The target is a nuclear transport factor 2 family protein from Phycisphaeraceae.

Target sequence: MIGALKDGRFVEGMEEFYADDVINEEPTGARTEGKATLIENEKQVIANVATYHGIDIKSFGVGSDDGNGNGVTFAEYKLTIDMKDGSRFNPDQVQVTRWEAGKAKHVTFYYNPQY

Starting minibinder sequence: SLNAQMMPPIRQIERLKIQVAMLLKAAEGMKPGSKERKKTLEKVKKKIEKIKELAAQVEKLNEIANNPIMKYALWMTDLMLEDAEEKIEKLEAQ

Backbone model:
């Protein structure tokens, strides 16, 4: 129950803030284009979660904001989840979000991909 | 500008969040039920109250400005507050 609410919060964030043509880049080399694809991928991840242990939001900052919807934000956090296949996902990561015209246009994640 | 007015309380939220995280980690290492843990968790609760006040200030200004980056900052703050309150509840129940 609580885990499902937290997972739905991330989809709501994507719905609210992502540009339709957002680009998402992972340090694994994965590059995904499009809000709809990213939301579907997130829903598939959520469907395979066994246990949501929590999120440790260590730092968040508005790096720049020109007042016209252009800027950069930074979030440092550790999300800890156990997947139904027995694996655990809990890297420390930084999410860099680049904003253009009021929407998140380029999202880059930095973490150790051999976690 | 409204954006310039929102940045100081946003910066204060950023600093308070770091303090909340540090205090919660410290409380995790304290003896359950101890006076030390209780005192530490009261400090966290006071900082959470201040964060809520600052977030409300930003939200009020942003009702006029409609700045999506500030809206995202507030969204992240709400998520952090929920996590912090859950951690307090868990530590107090031990």
């Amino acid at each position: 129950m609580i885990g499902a609410l937290k997972d739905g919060r991330f989809v709501e964030g994507m719905e609210e803030f992502y540009a339709d043509d957002v680009i998402n880049e992972e340090p694994t080399g994965a590059r995904t284009e499009g809000k709809a694809t990213l939301i579907e991928n997130e829903k598939q991840v959520i469907a395979n979660v066994a246990t949501y242990h929590g999120i440790d939001i260590k730092s968040f900052g508005v790096g720049s904001d020109d007042g016209n919807g252009n800027g950069v934000t930074f979030a440092e956090y550790k999300l800890t989840i156990d997947m139904k296949d027995g694996s655990r996902f809990n890297p420390d990561q930084v999410q860099v979000t680049r904003w253009e015209a009021g929407k998140a246009k380029h999202v880059t994640f930095y973490y150790n991909p051999q976690y | 500008s409204l954006n310039a007015q929102m940045m100081p309380p946003i910066r204060q939220i950023e600093r308070l969040k770091i303090q909340v995280a540090m205090l919660l980690k410290a409380a995790e290492g304290m003896k359950p039920g101890s006076k030390e843990r209780k005192k530490t968790l009261e400090k966290v609760k006071k900082k959470i109250e201040k964060i809520k006040e600052l977030a409300a200030q930003v939200e009020k200004l942003n009702e006029i400005a409609n700045n999506p980056i500030m809206k995202y900052a507030l969204w992240m703050t709400d998520l952090m507050l929920e996590d912090a309150e859950e951690k307090i509840e868990k530590l107090e129940a031990q």

All structures and binding effects described here are computed, not measured.

## Mutant 1: Y72S

Next to the starting design, the Y72S mutant is predicted to bind the target worse. Tyr72, on the binder's third helix, lies against the target's Phe17, Phe60, Thr73 and Trp99. Serine still reaches Phe17 and Trp99 but loses Phe60 and Thr73. A small polar side chain probably leaves too much of this largely aromatic surface uncovered, and the design keeps its tyrosine.

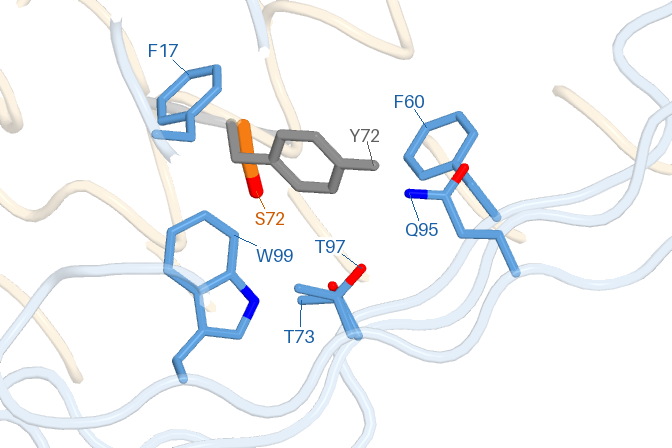
The Y72S site, with the old side chain in gray, the new one in orange, and target residues including Phe17, Phe60, Thr73 and Trp99 in blue. Each close-up shows one of several predicted models, with close polar atoms joined by dashes; the description keeps to bonds found in a majority of the models.

## Mutant 2: L79F

With L79F in place, the binder is expected to hold the target about as before. Leu79, farther along helix 3, rests against the target's Arg9 and Ile57. The larger phenylalanine keeps both and extends to Ile55. Elsewhere, binder Met70 meets target Asp65, while binder Lys17 loses its hydrogen bond to the backbone of target Ile57. These gains and losses may offset one another, and the mutation is not kept.

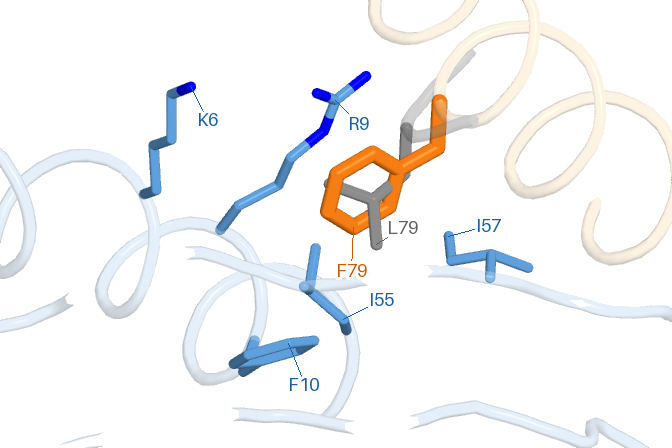
L79F beside target residues Arg9, Ile55 and Ile57.

## Mutant 3: D83P

Predicted affinity after D83P is essentially unchanged. Asp83 on helix 3 only grazes the target's Ile55 and Asp56, and proline only grazes Ile55. The salt bridge from binder Lys87 to target Asp56 disappears, as does the hydrogen bond from binder Lys17 to target Ile57, which suggests that neither is essential. Proline usually strains a helix, but no net penalty appears here. The starting design remains the best so far.

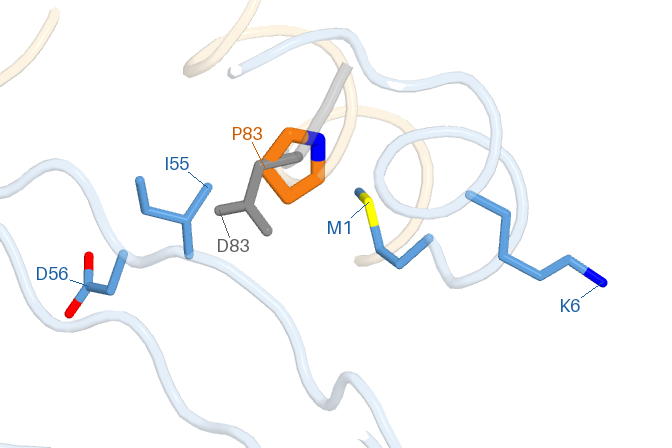
D83P with target residues Lys6, Ile55 and Asp56.

## Mutant 4: L79Y

L79Y is computed to be roughly neutral for binding. Tyrosine retains leucine's contacts with the target's Arg9 and Ile57 and adds Ala4 and Ile55. Binder Ile69 also picks up target Gly69, while binder Lys17 again gives up its hydrogen bond. Both aromatic replacements thus touch more of the target without a predicted benefit, so leucine seems to supply what this position needs, and it stays.

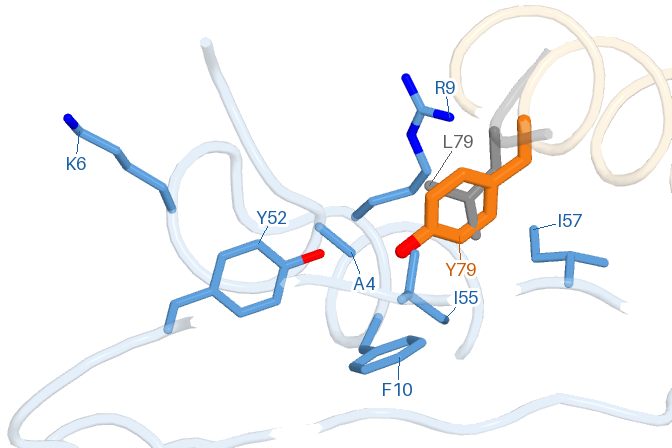
L79Y among target residues Ala4, Arg9, Ile55 and Ile57.

## Mutant 5: N3L

With N3L, predicted binding goes up. Asn3, near the start of the binder's first helix, lies against Gly67 in a target loop. Leucine rests instead on Asp65 of the same loop. Binder Met70 gains a contact with target Val62, and binder Lys71 loses its packing against target Glu16. Leucine favors a helix more than asparagine does and offers more nonpolar surface, either of which may help seat this end of the binder. The N3L mutant becomes the best design so far.

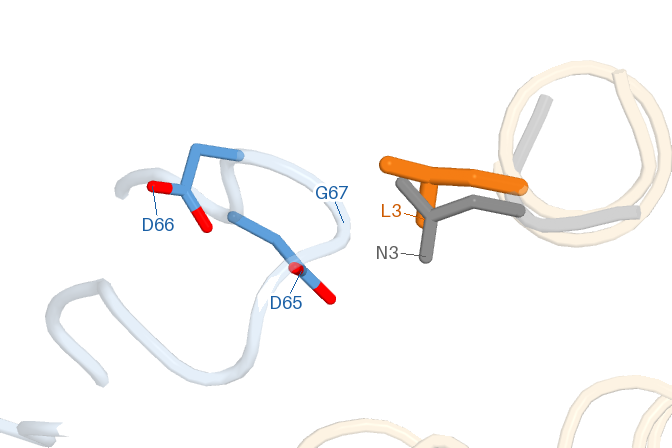
N3L next to target residues Asp65, Asp66 and Gly67.

## Mutant 6: E82Q

Compared with the best design so far, the E82Q mutant is predicted to bind about equally well. Glu82 on helix 3 forms a salt bridge with target Arg9, and the uncharged glutamine replaces it with a hydrogen bond. Binder Asp78, a helical turn away, takes up a salt bridge with the same arginine, which may compensate. The binder's Lys17 and Leu79 lose their contacts with target Ile57 at no evident net cost. Glu82 is retained.

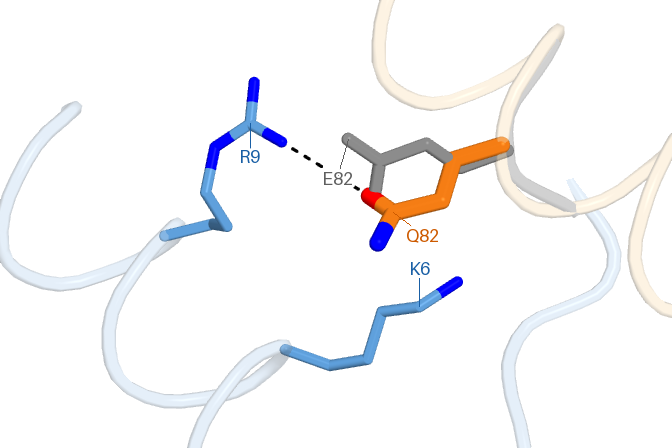
E82Q with target residues Lys6 and Arg9.

## Mutant 7: Y72F

Once Y72F is introduced, the modelled binder holds the target much as before. Phenylalanine lacks the hydroxyl and loses target Thr73, but its ring stays against Phe17, Phe60 and Trp99. Binder Ile69 gains packing, while the binder's Arg11 and Glu14 release the backbone of target Val62, and Glu14 bonds to that of Phe60 instead. Set beside the serine result, this suggests that the ring matters more than the hydroxyl. With no gain predicted, Tyr72 stays.

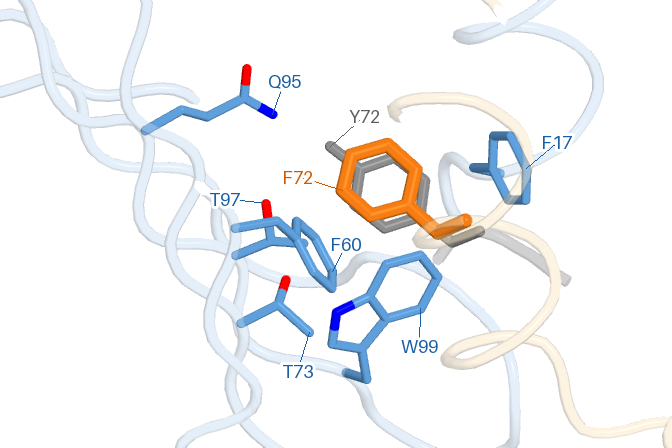
Y72F among target residues Phe17, Phe60, Thr73 and Trp99.

## Mutant 8: E82V

Computed affinity after E82V is about the same. Valine cannot form glutamate's salt bridge and scarcely reaches target Arg9, but binder Asp78 again pairs with that arginine. The hydrogen bonds from helix 1 rearrange as they do with Y72F. The charge at binder position 82 therefore appears dispensable, at least when another acidic residue is nearby. The mutation is not carried forward.

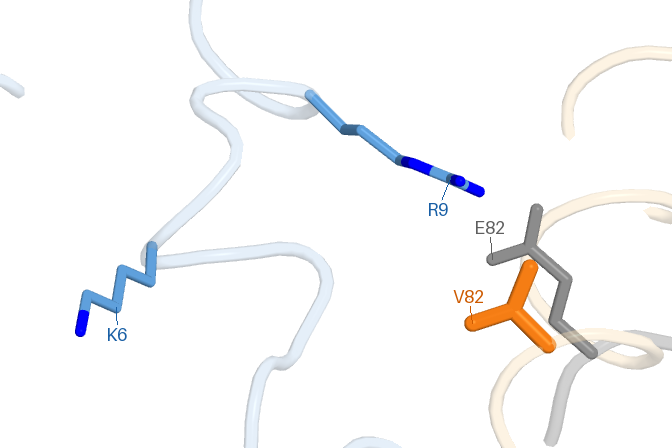
E82V near target residues Lys6 and Arg9.

## Mutant 9: P9K, D78N and D83E

Together, P9K, D78N and D83E are predicted to be favorable for binding. Binder positions 9, on helix 1, and 78, on helix 3, make no lasting target contact before or after the change. In the best design so far, Asp83 sits near the like charge of target Asp56. The longer Glu83 forms a salt bridge with target Lys6, hydrogen bonds to Tyr52 and lies against Ile55. Helix 1 also trades its hydrogen bonds to target Val62 for one to Phe60.

Exchanging repulsion for attraction at position 83 is a plausible explanation, though removing a proline could also steady helix 1. None of these mutations is tested alone, so the credit cannot be assigned. All three join N3L in the best design so far.

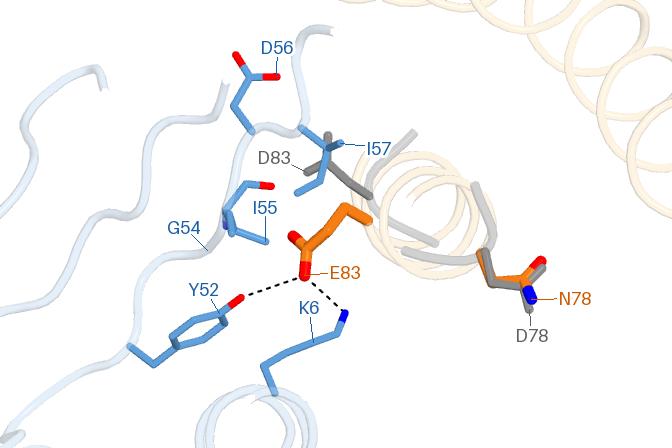
D83E and D78N with target residues Lys6, Tyr52, Ile55 and Asp56.

## Mutant 10: Y72V

With Y72V, predicted binding goes down. Valine touches the target's Phe17, Phe60 and Trp99, just as tyrosine does in the best design so far. However, the neighboring binder residue Trp75 loses target Gly13 and Phe17, and new contacts from the binder's Ile69 and Leu79 do not rescue the mutant. A short, branched side chain can touch the same residues as a ring while filling less space. Serine, phenylalanine and valine together point to a need for aromatic bulk, and Tyr72 is kept.

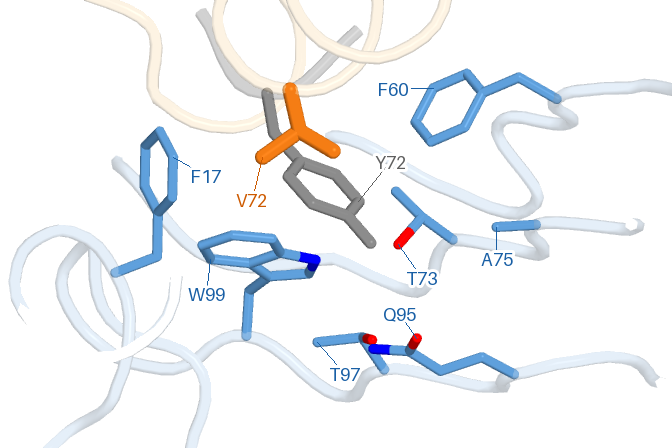
Y72V among target residues Phe17, Phe60, Thr73 and Trp99.

## Mutant 11: K60E

The K60E mutant is expected to bind about as well as the best design so far. Binder position 60 lies on helix 2, where neither lysine nor glutamate makes a persistent contact with the target. That probably explains why even a charge reversal has so little effect. Lys60 remains.

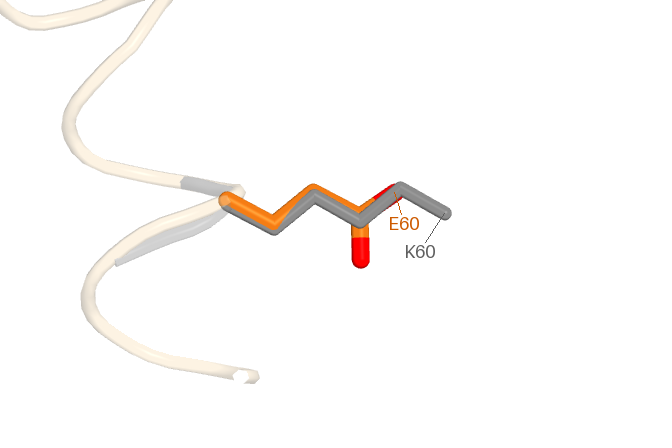
K60E, with no target residue close enough to be shown.

## Mutant 12: I10M

Carrying I10M, the binder is predicted to bind much as before. Neither isoleucine nor methionine at this helix 1 position engages the target consistently. Binder Leu79 gains a contact with target Ile55, but the aromatic replacements at position 79 also reach that residue without benefit. The design keeps Ile10.

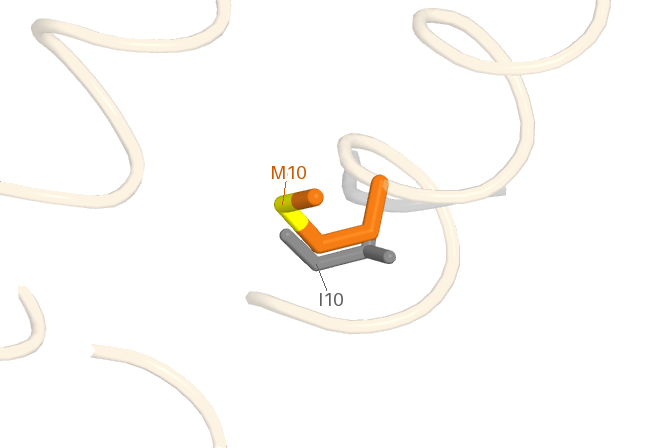
I10M, with no target residue near enough to appear.

## Mutant 13: L3S, E14K and K17M

Predicted affinity after L3S, E14K and K17M is greatly reduced. All three lie on helix 1. Leu3 rests on target Asp65, whereas serine only brushes that loop. Glu14 lies against target Phe60 and hydrogen bonds to its backbone, whereas lysine barely reaches Ser59 and Phe60. Lys17 skims the same target strand, and methionine makes no stable contact with it.

Lysine's side chain cannot accept a hydrogen bond as glutamate's does, and L3S removes a leucine already predicted to help. Both may contribute, but the effects of the three mutations cannot be separated. All are discarded.

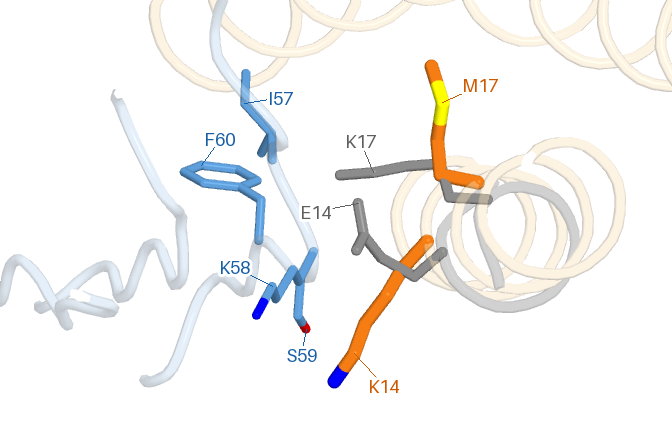
E14K and K17M beside target residues Ile57, Lys58, Ser59 and Phe60.

## Mutant 14: K17A

K17A is computed to be favorable for binding. Lys17 on helix 1 makes only glancing contact with the target strand from Ile57 to Phe60, whereas alanine settles against Phe60. Binder Ile13 also reaches Phe60, and binder Arg11 regains its hydrogen bond to the backbone of target Val62. In exchange, the binder's Glu14 and Tyr72 lose their contacts with Phe60, and Glu14 moves against target Gly61.

Replacing a long, charged side chain with a small, helix-favoring one may let helix 1 fit more closely over this nonpolar patch. K17A is added to the best design so far.

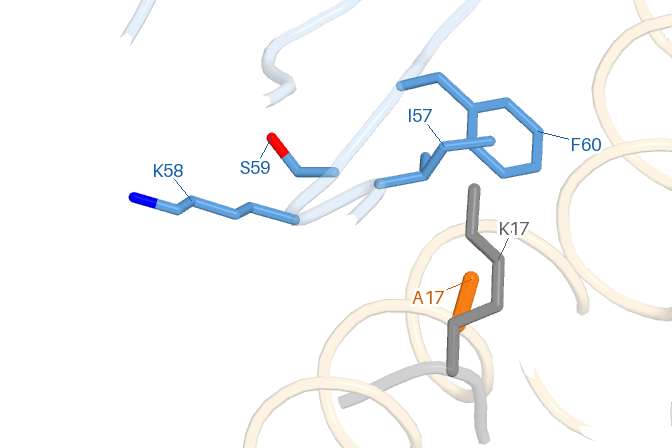
K17A beside target residues Ile57, Lys58, Ser59 and Phe60.

## Mutant 15: Q57E

With Q57E, predicted binding stays about where it is. Neither glutamine nor glutamate at this helix 2 position holds a contact with the target. As with K60E, the altered charge seems to lie too far from the interface to matter, and the mutation is not adopted.

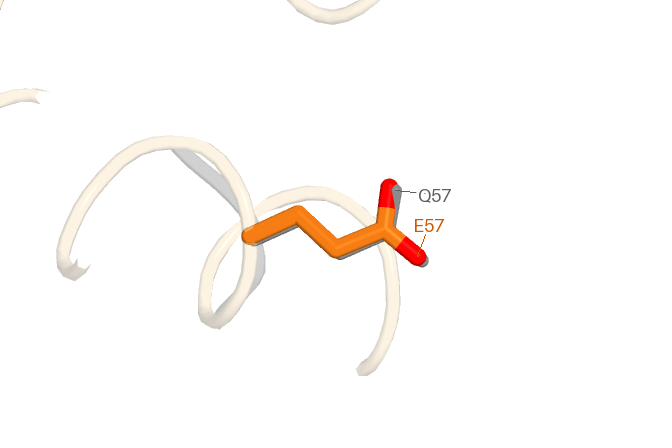
Q57E, with no target residue within drawing distance.

## Mutant 16: E82D

Next to the best design so far, the E82D mutant binds about equally well in the prediction. Aspartate is shorter than glutamate but preserves the salt bridge from helix 3 to target Arg9. This agrees with the tolerance of glutamine and valine at the same position, and Glu82 stays.

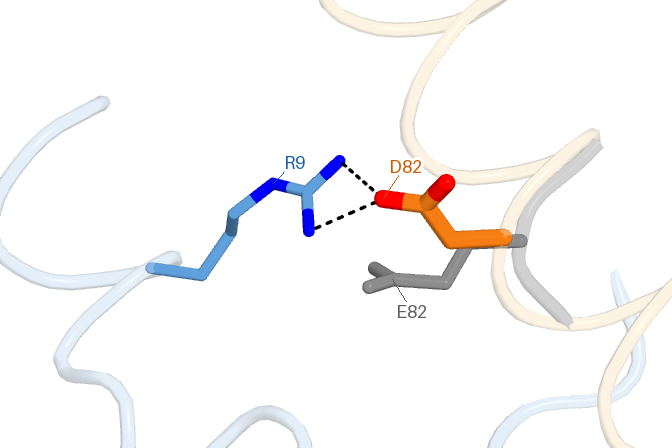
E82D with target residue Arg9.

## The resulting design

The best design overall is mutant 14, which carries N3L, P9K, K17A, D78N and D83E. It is predicted to bind far better than the starting design, and its interface is modelled with confidence.

Final sequence: SLLAQMMPKIRQIERLAIQVAMLLKAAEGMKPGSKERKKTLEKVKKKIEKIKELAAQVEKLNEIANNPIMKYALWMTNLMLEEAEEKIEKLEAQ

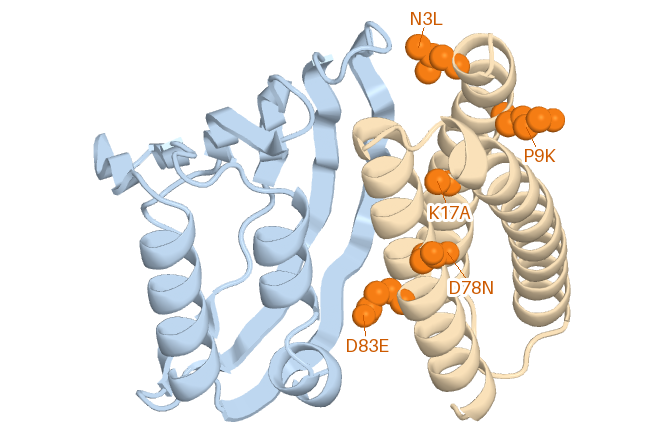
The whole final complex, with the target in pale blue, the binder in pale orange and the side chains that differ from the start as orange spheres.

## What the predictions favor

The predictions favor a binder that covers the target's Phe17, Ile57, Phe60, Val62 and Trp99 with nonpolar side chains. Helix 3 supplies Ile69, Met70, Tyr72, Trp75, Met76, Leu79 and Met80, of which only positions 72 and 79 are tested. Position 72 calls for an aromatic ring, either tyrosine or phenylalanine, while leucine is enough at 79. At the polar edge, glutamate at 83, reaching target Tyr52 and Ile55, is favored in combination with Lys9 and Asn78. Position 82 tolerates varied side chains, and charge changes at 57 and 60 on helix 2 make little difference.

On helix 1, the predictions favor leucine at 3 against target Asp65 and a small alanine at 17 against target Phe60, with the binder's Arg11 and Glu14 hydrogen bonding to the backbone of target Val62. The changes to avoid are a small side chain at binder position 72 and the combination of Ser3, Lys14 and Met17.